The binder covers a patch of YwlF, a putative sugar phosphate isomerase from Bacillus subtilis, formed mainly by two helices and nearby loops. This surface offers acidic side chains, exposed backbone and a little nonpolar area.

Target sequence: MKVAIASDHGGVHIRNEIKELMDELQIEYIDMGCDCGSGSVDYPDYAFPVAEKVVSGEVDRGILICGTGIGMSISANKVKGIRCALAHDTFSAKATREHNDTNILAMGERVIGPGLAREIAKIWLTTEFTGGRHQTRIGKISDYEEKNL

Starting binder: VHFENEEEGLRRLAELAIEAGHSEETIARLRRIIARFPPAARLARIEYVAEILEAQVRRRRRRQ

A model of the two together, with the target as the first chain:
Amino acid sequence: MKVAIASDHGGVHIRNEIKELMDELQIEYIDMGCDCGSGSVDYPDYAFPVAEKVVSGEVDRGILICGTGIGMSISANKVKGIRCALAHDTFSAKATREHNDTNILAMGERVIGPGLAREIAKIWLTTEFTGGRHQTRIGKISDYEEKNL
Amino acid sequence: VHFENEEEGLRRLAELAIEAGHSEETIARLRRIIARFPPAARLARIEYVAEILEAQVRRRRRRQ
């Protein structure tokens, strides 16, 4: 499995924590920044390139962190073929993989600390999609994207 | 970008992926992603991904 990970300036500590987790799990990843010294950046500039890598097949999944995760989630979900979950608890992290086949995880560094973020990411990275009737439901989302966008 | 059928589209996607500098593993992953779509939606999906890959190729050429 290969993962693309990015944050804006508000998500750097969680981004670093999750990179350590992926090293421990022996998951290959691409760190797409930000390379934020003292400056601020615009989160869509990080969300869209990560989403593009997922859609093109360069990586299997993406992880995006900002202050609340909401902006990352909104931006990523504008890209056809992306199902981005905003998840701040372990139950949602598991359910969104099993039921929604999410391919991008978004989190907020102002919402949760690095310990919980690490547990959410671990569950999300190691949980498989169940398929079955959930595949049918996701297919309706895909149909809407293709017909209306 | 428009293709006549899925076979033509998938062949073009593989060519673009190679030109954009992607590995065989990426091409295989992309085929699996496409195969998970309902058959009626696959061609439109292939056309969309081709546009993304074409943009990647253009960016790579500008850096050269």

All structures and binding outcomes here are computational estimates, and none has been measured. Each round mutates the incumbent, the best binder so far, and mutations carry forward only where stated. Residues belong to the binder unless marked as the target's.

## Round 1

Does Ile33Gln/Gln56His favour or disfavour binding?

Prediction: It does neither. Gln33 in helix 2 turns a glancing contact into a hydrogen bond to the backbone of target Val54, while position 56 in helix 3 stays peripheral. Losing Arg59's salt bridge to target Glu52 may offset the gain.

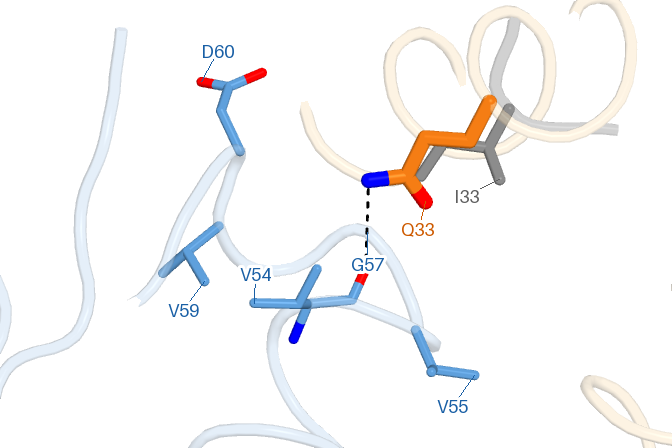
Ile33Gln (old side chain gray, new orange) with target Val54, Val55 and Gly57 (blue). In every panel, a dashed line is a polar contact in that particular model; the description keeps to bonds found in a majority of the models.

## Round 2

What would you expect from His22Tyr/Arg29Ser?

Prediction: Likely weaker binding. Loop residue His22 rests against target Glu58. Arg29 in helix 2 bonds to the backbone of target Gly57 and Glu58 and pairs with target Asp60. The variant cannot be placed reliably, perhaps because serine lacks arginine's reach and charge.

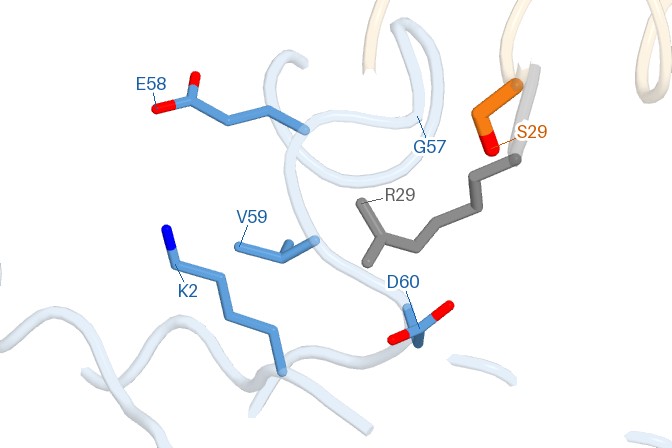
Arg29Ser with target Gly57, Glu58 and Asp60.

## Round 3

Could Ile33Thr/Ala44Lys weaken the interaction?

Prediction: Yes, it likely does. Ile33 only brushes the target around Val54, as Ala44 in helix 3 does at target Glu146. The variant's placement is uncertain, and these light contacts do not explain the decline.

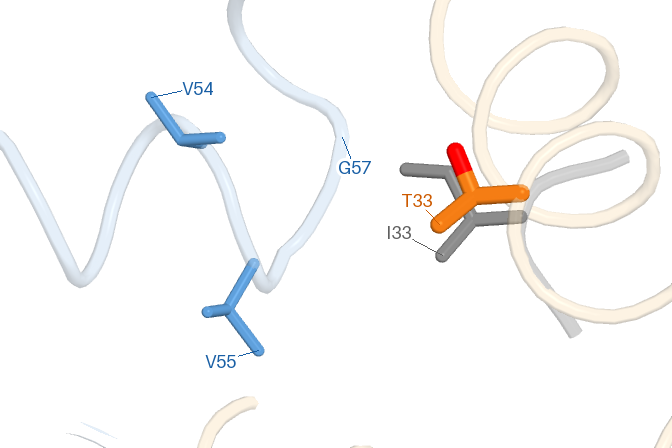
Ile33Thr with target Val54, Val55 and Gly57.

## Round 4

Is binding diminished in the Tyr48Asp/Arg59Gly variant?

Prediction: Yes, diminished. Helix 3 gives up a ring lying against target Val55 and Lys80 and a salt bridge to target Glu52. No dependable complex emerges, and aspartate may suit this acidic surface poorly.

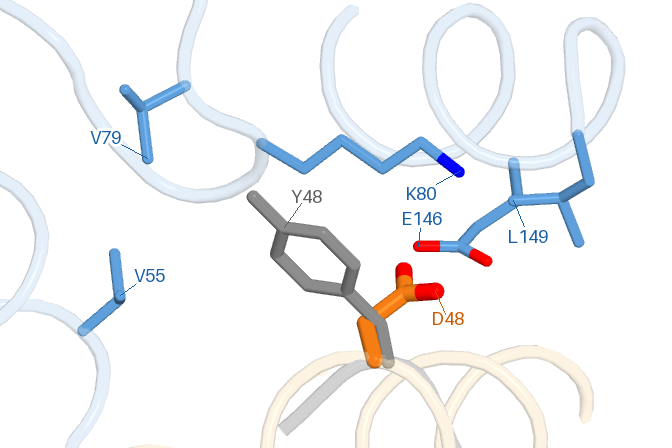
Tyr48Asp with target Val55, Val79 and Lys80.

## Round 5

Does Thr26Ala/Ile52Val favour or disfavour binding?

Prediction: It strongly favours binding and becomes the incumbent. Position 26 in helix 2 eases away from target Gly57 and Glu58. Position 52 in helix 3 stops packing against target Val55 but still meets target Glu52, which gains a hydrogen bond from Gln56. Smaller side chains may let the helices settle better, though neither mutation is tested alone.

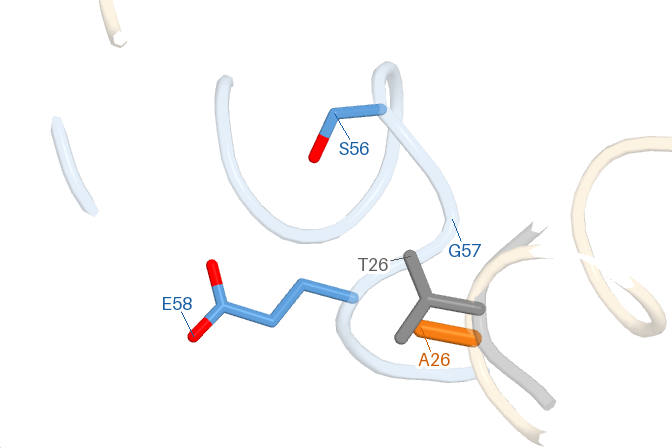
Thr26Ala with target Ser56, Gly57 and Glu58.

## Round 6

What would you expect from Ala26Thr/Leu30Ala/Gln56Met?

Prediction: Probably much weaker binding. Threonine returns, helix 2 loses the leucine touching target Ser56, and methionine cannot replace Gln56's hydrogen bond to target Glu52. Any of these could underlie the unresolved binding mode.

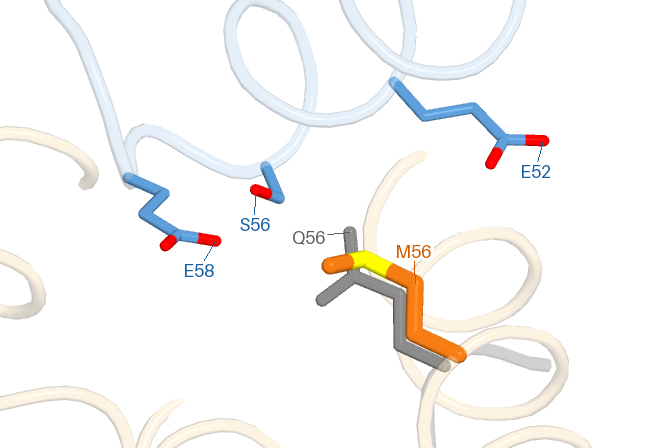
Gln56Met with target Glu52, Ser56 and Glu58.

## Round 7

Could Arg29Phe/Ala44Asn weaken the interaction?

Prediction: Yes, probably severely. Ala44 contributes little contact, but phenylalanine cannot reproduce Arg29's backbone bonds or its salt bridge to target Asp60. As in round 2, the model finds no trustworthy arrangement, suggesting that the arginine matters.

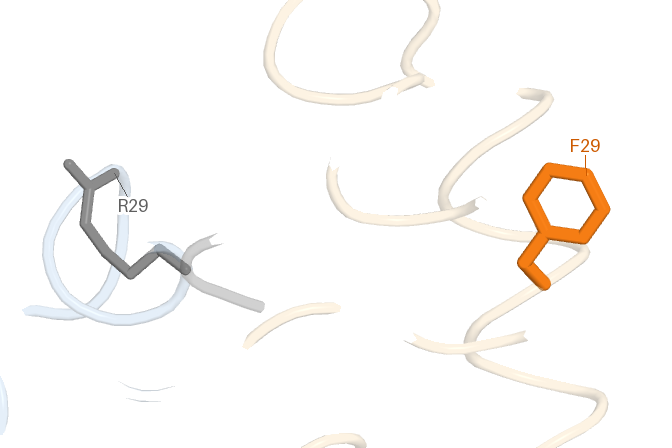
Arg29Phe, with the old binder overlaid on the new pose.

## Round 8

Is binding diminished in the Val52Arg/Gln56Phe variant?

Prediction: Yes, greatly. Val52 and Gln56 both sit against target Glu52. Although arginine could pair with that acid, no convincing fit appears. Crowding or the loss of glutamine's hydrogen bond may be responsible.

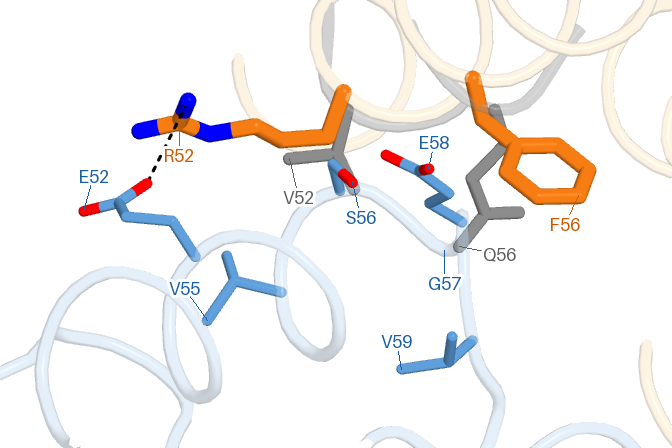
Val52Arg/Gln56Phe with target Glu52, Val55 and Ser56, the old binder overlaid on the new pose.

## Round 9

Does Ala26Val/Ala55Gly/Gln56Met favour or disfavour binding?

Prediction: It strongly disfavours binding. Val26 presses against target Gly57 and Glu58, while Met56 touches target Glu52 and Ser56 without the former hydrogen bond. Position 55 in helix 3 makes no lasting contact either way. Added packing need not help, and bulk at 26 may be unwelcome.

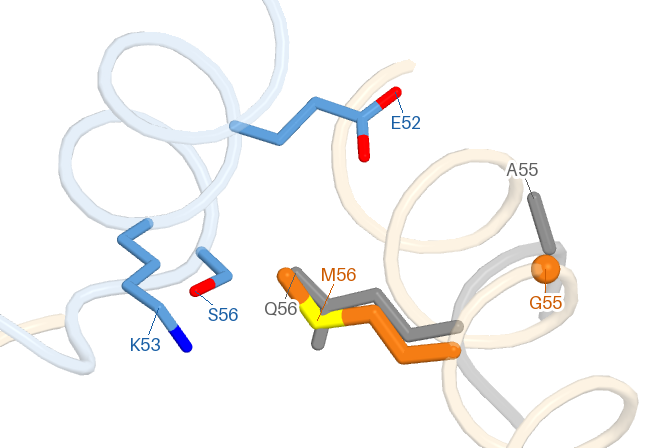
Ala55Gly/Gln56Met with target Glu52, Lys53 and Ser56.

## Round 10

What would you expect from Leu30Phe/Phe37His/Gln56His?

Prediction: Likely far weaker binding. In the incumbent, Leu30 meets target Ser56, loop residue Phe37 grazes target Ser142, and Gln56 bonds to target Glu52. The new contacts are uncertain, but a ring at 30 may be too bulky.

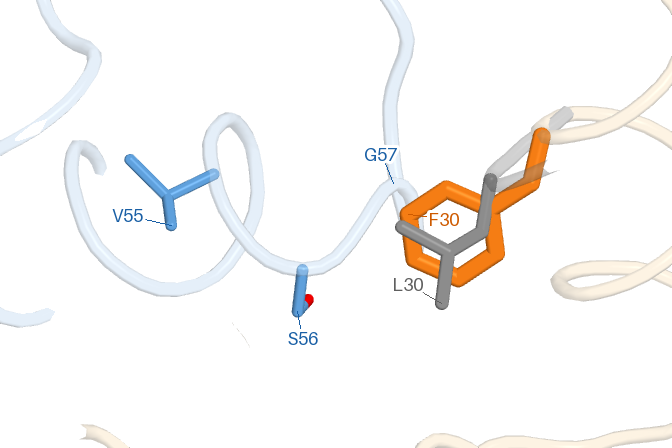
Leu30Phe with target Val55, Ser56 and Gly57.

## Round 11

Could His22Arg/Arg45Ala weaken the interaction?

Prediction: Yes, probably by a wide margin. The incumbent's His22 hydrogen-bonds to target Glu58, and Arg45 in helix 3 pairs with target Glu145 and Glu146. Removing that charge pairing may explain why the variant finds no clear seat.

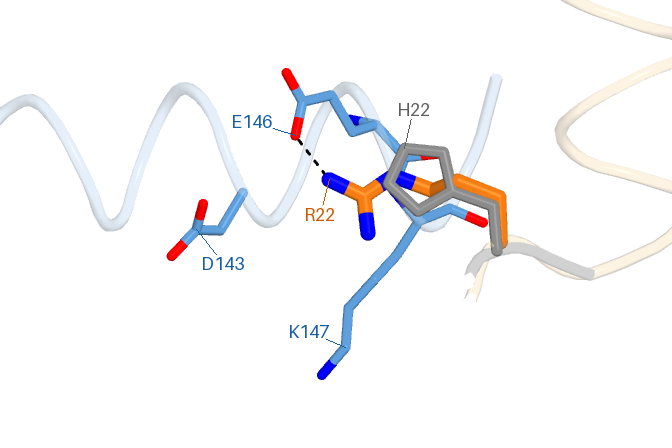
His22Arg with target Asp143, Glu146 and Lys147, the old binder overlaid on the new pose.

## Round 12

Is binding diminished in the Ala26Thr/Phe37Tyr/Gln56Met variant?

Prediction: Yes, sharply. Thr26 adds packing against target Gly57 and Glu58, as does Tyr37 against target Ser142. However, target Glu52 loses both Val52's contact and Gln56's hydrogen bond. As in round 9, the effects of positions 26 and 56 cannot be separated.

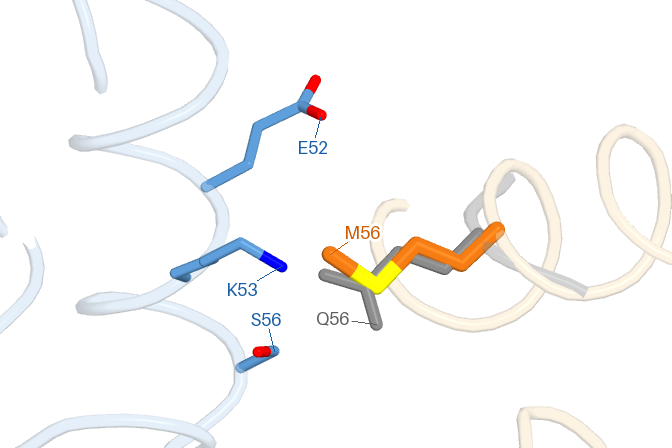
Gln56Met with target Glu52, Lys53 and Ser56.

## Round 13

Does Ile33Gln/Ala55Gly/Gln56His favour or disfavour binding?

Prediction: It favours binding, and all three mutations carry forward. Gln33's amide bonds to the backbone of target Val54, which isoleucine's side chain cannot do. His56 preserves the hydrogen bond to target Glu52, and Gly55 stays off the interface. Ile33Gln/Gln56His is neutral in round 1, so the difference presumably involves Ala26, Val52 or Gly55.

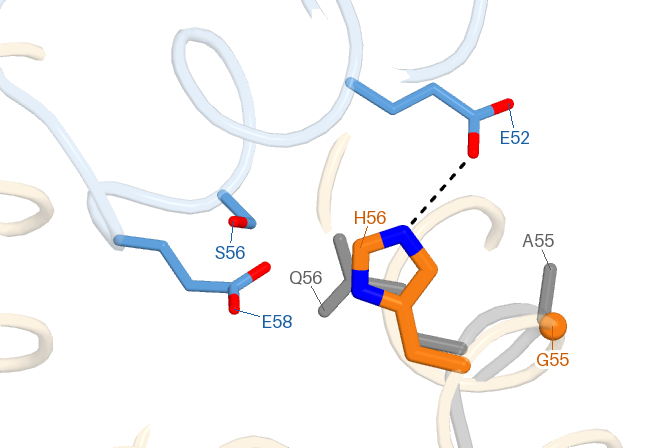
Ala55Gly/Gln56His with target Glu52, Ser56 and Glu58.

## Round 14

What would you expect from Ala41Val/Ala44Ser?

Prediction: Probably stronger binding, making this the incumbent. Loop residue Val41 lies against target Glu146 and Lys147, where alanine scarcely reaches. Ser44's hydroxyl turns simple packing into a hydrogen bond to target Glu146, and Arg45 gains a salt bridge there. Together they appear to secure this end of the interface.

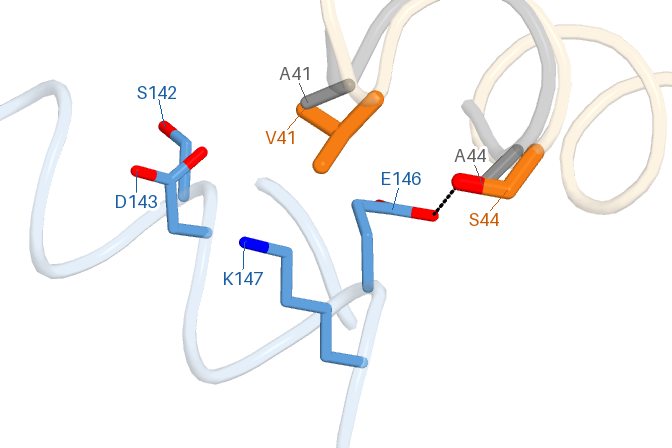
Ala41Val/Ala44Ser with target Glu146 and Lys147.

## Round 15

Could Gln33Lys/Arg63Ala weaken the interaction?

Prediction: Yes, likely a great deal. Lys33 keeps the backbone bond to target Val54 and adds one to target Asp60, while position 63 in helix 3 remains out of contact. Yet Phe37 and Pro38 lose their packing around target Gly139 and Ser142, suggesting that a local gain unseats the loop.

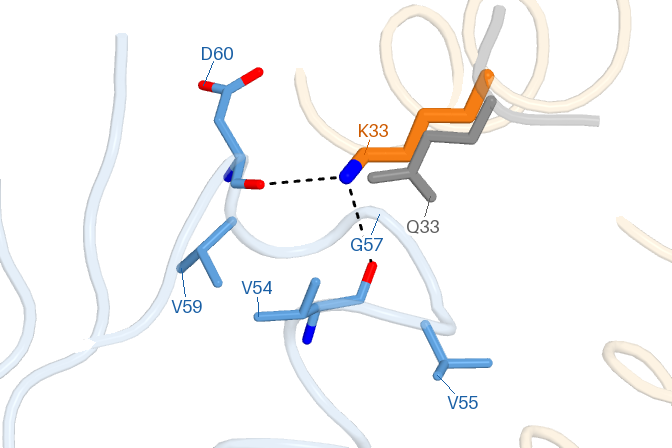
Gln33Lys with target Val54, Gly57 and Asp60.

## Round 16

Is binding diminished in the Glu54Lys/His56Met variant?

Prediction: No, it is roughly unchanged, and the incumbent stays. Position 54 in helix 3 has no stable target contact. Met56 trades the hydrogen bond to target Glu52 for packing against target Ser56. That bond seems dispensable here, which casts suspicion on position 26 in rounds 9 and 12.

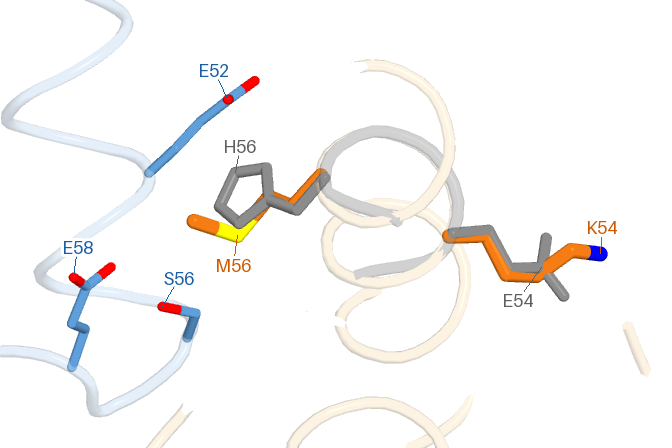
Glu54Lys/His56Met with target Glu52, Ser56 and Glu58.

## Round 17

Does Leu30Tyr/Arg36Met favour or disfavour binding?

Prediction: It heavily disfavours binding. Methionine cannot keep the salt bridge from Arg36 in helix 2 to target Asp101, and tyrosine may crowd leucine's place beside target Ser56. Without a reliable complex, both explanations remain tentative.

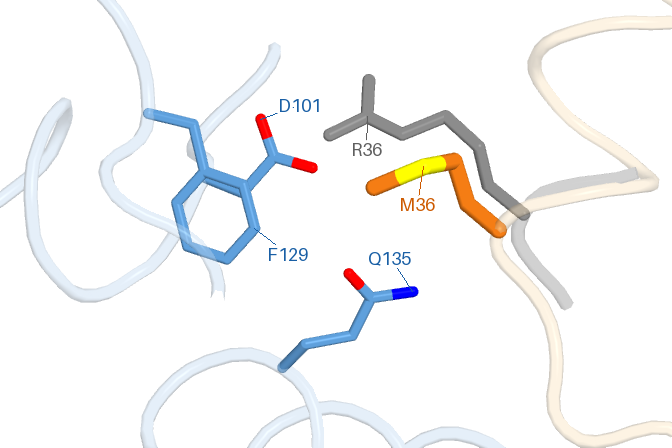
Arg36Met with target Asp101, Phe129 and Gln135.

## Round 18

What would you expect from Arg45Asp/Val49Leu?

Prediction: Likely much weaker binding. Arg45 bonds to the backbone of target Lys80 and pairs with target Glu146, whereas Val49 in helix 3 merely skims target Val55 and Ser56. The new geometry is doubtful, but aspartate plausibly replaces attraction with repulsion.

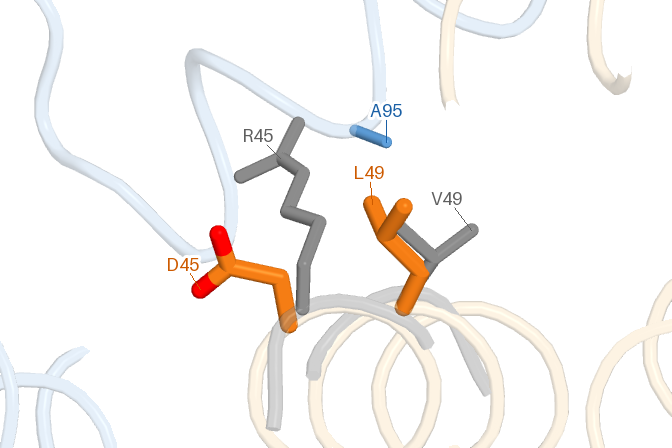
Arg45Asp/Val49Leu with target Ala95, the old binder overlaid on the new pose.

## Round 19

Could Leu30Gln/Arg45His/Val52Tyr weaken the interaction?

Prediction: Yes, probably drastically. The mutations put a polar group beside target Ser56, remove the arginine paired with target Glu146, and add bulk where valine meets target Glu52 and Val55. No credible docking results, and no single cause is isolated.

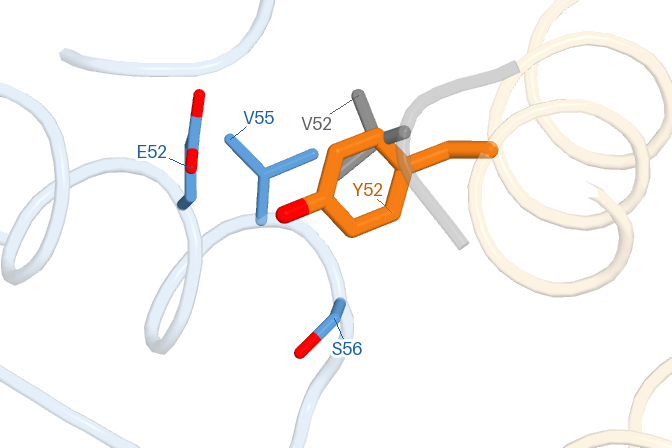
Val52Tyr with target Glu52, Val55 and Ser56.

## What the target wants

The best design comes from round 14 and is predicted to bind far better than the start. It carries Thr26Ala/Ile33Gln/Ala41Val/Ala44Ser/Ile52Val/Ala55Gly/Gln56His.

Final binder: VHFENEEEGLRRLAELAIEAGHSEEAIARLRRQIARFPPAVRLSRIEYVAEVLEGHVRRRRRRQ

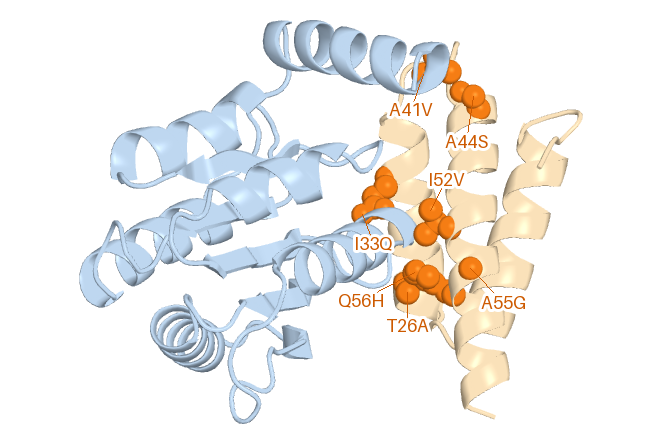
The final complex, with the target pale blue, the binder pale orange and the mutated side chains as orange spheres.

The predictions favour arginines at binder positions 29, 36 and 45, facing target Asp60, Asp101 and Glu146 respectively. They also favour hydrogen-bond donors: Gln33 for the backbone of target Val54, Ser44 for target Glu146 and, less strictly, His56 for target Glu52. Leu30, Phe37, Pro38, Val41 and Tyr48 supply packing, while positions 26 and 52 do best when small.

Because the mutations come in groups, these preferences are inferences. The predictions argue against removing those arginines, adding acids at 45 or 48, enlarging 26, 30 or 52, or gaining a local contact at the expense of the loop's packing.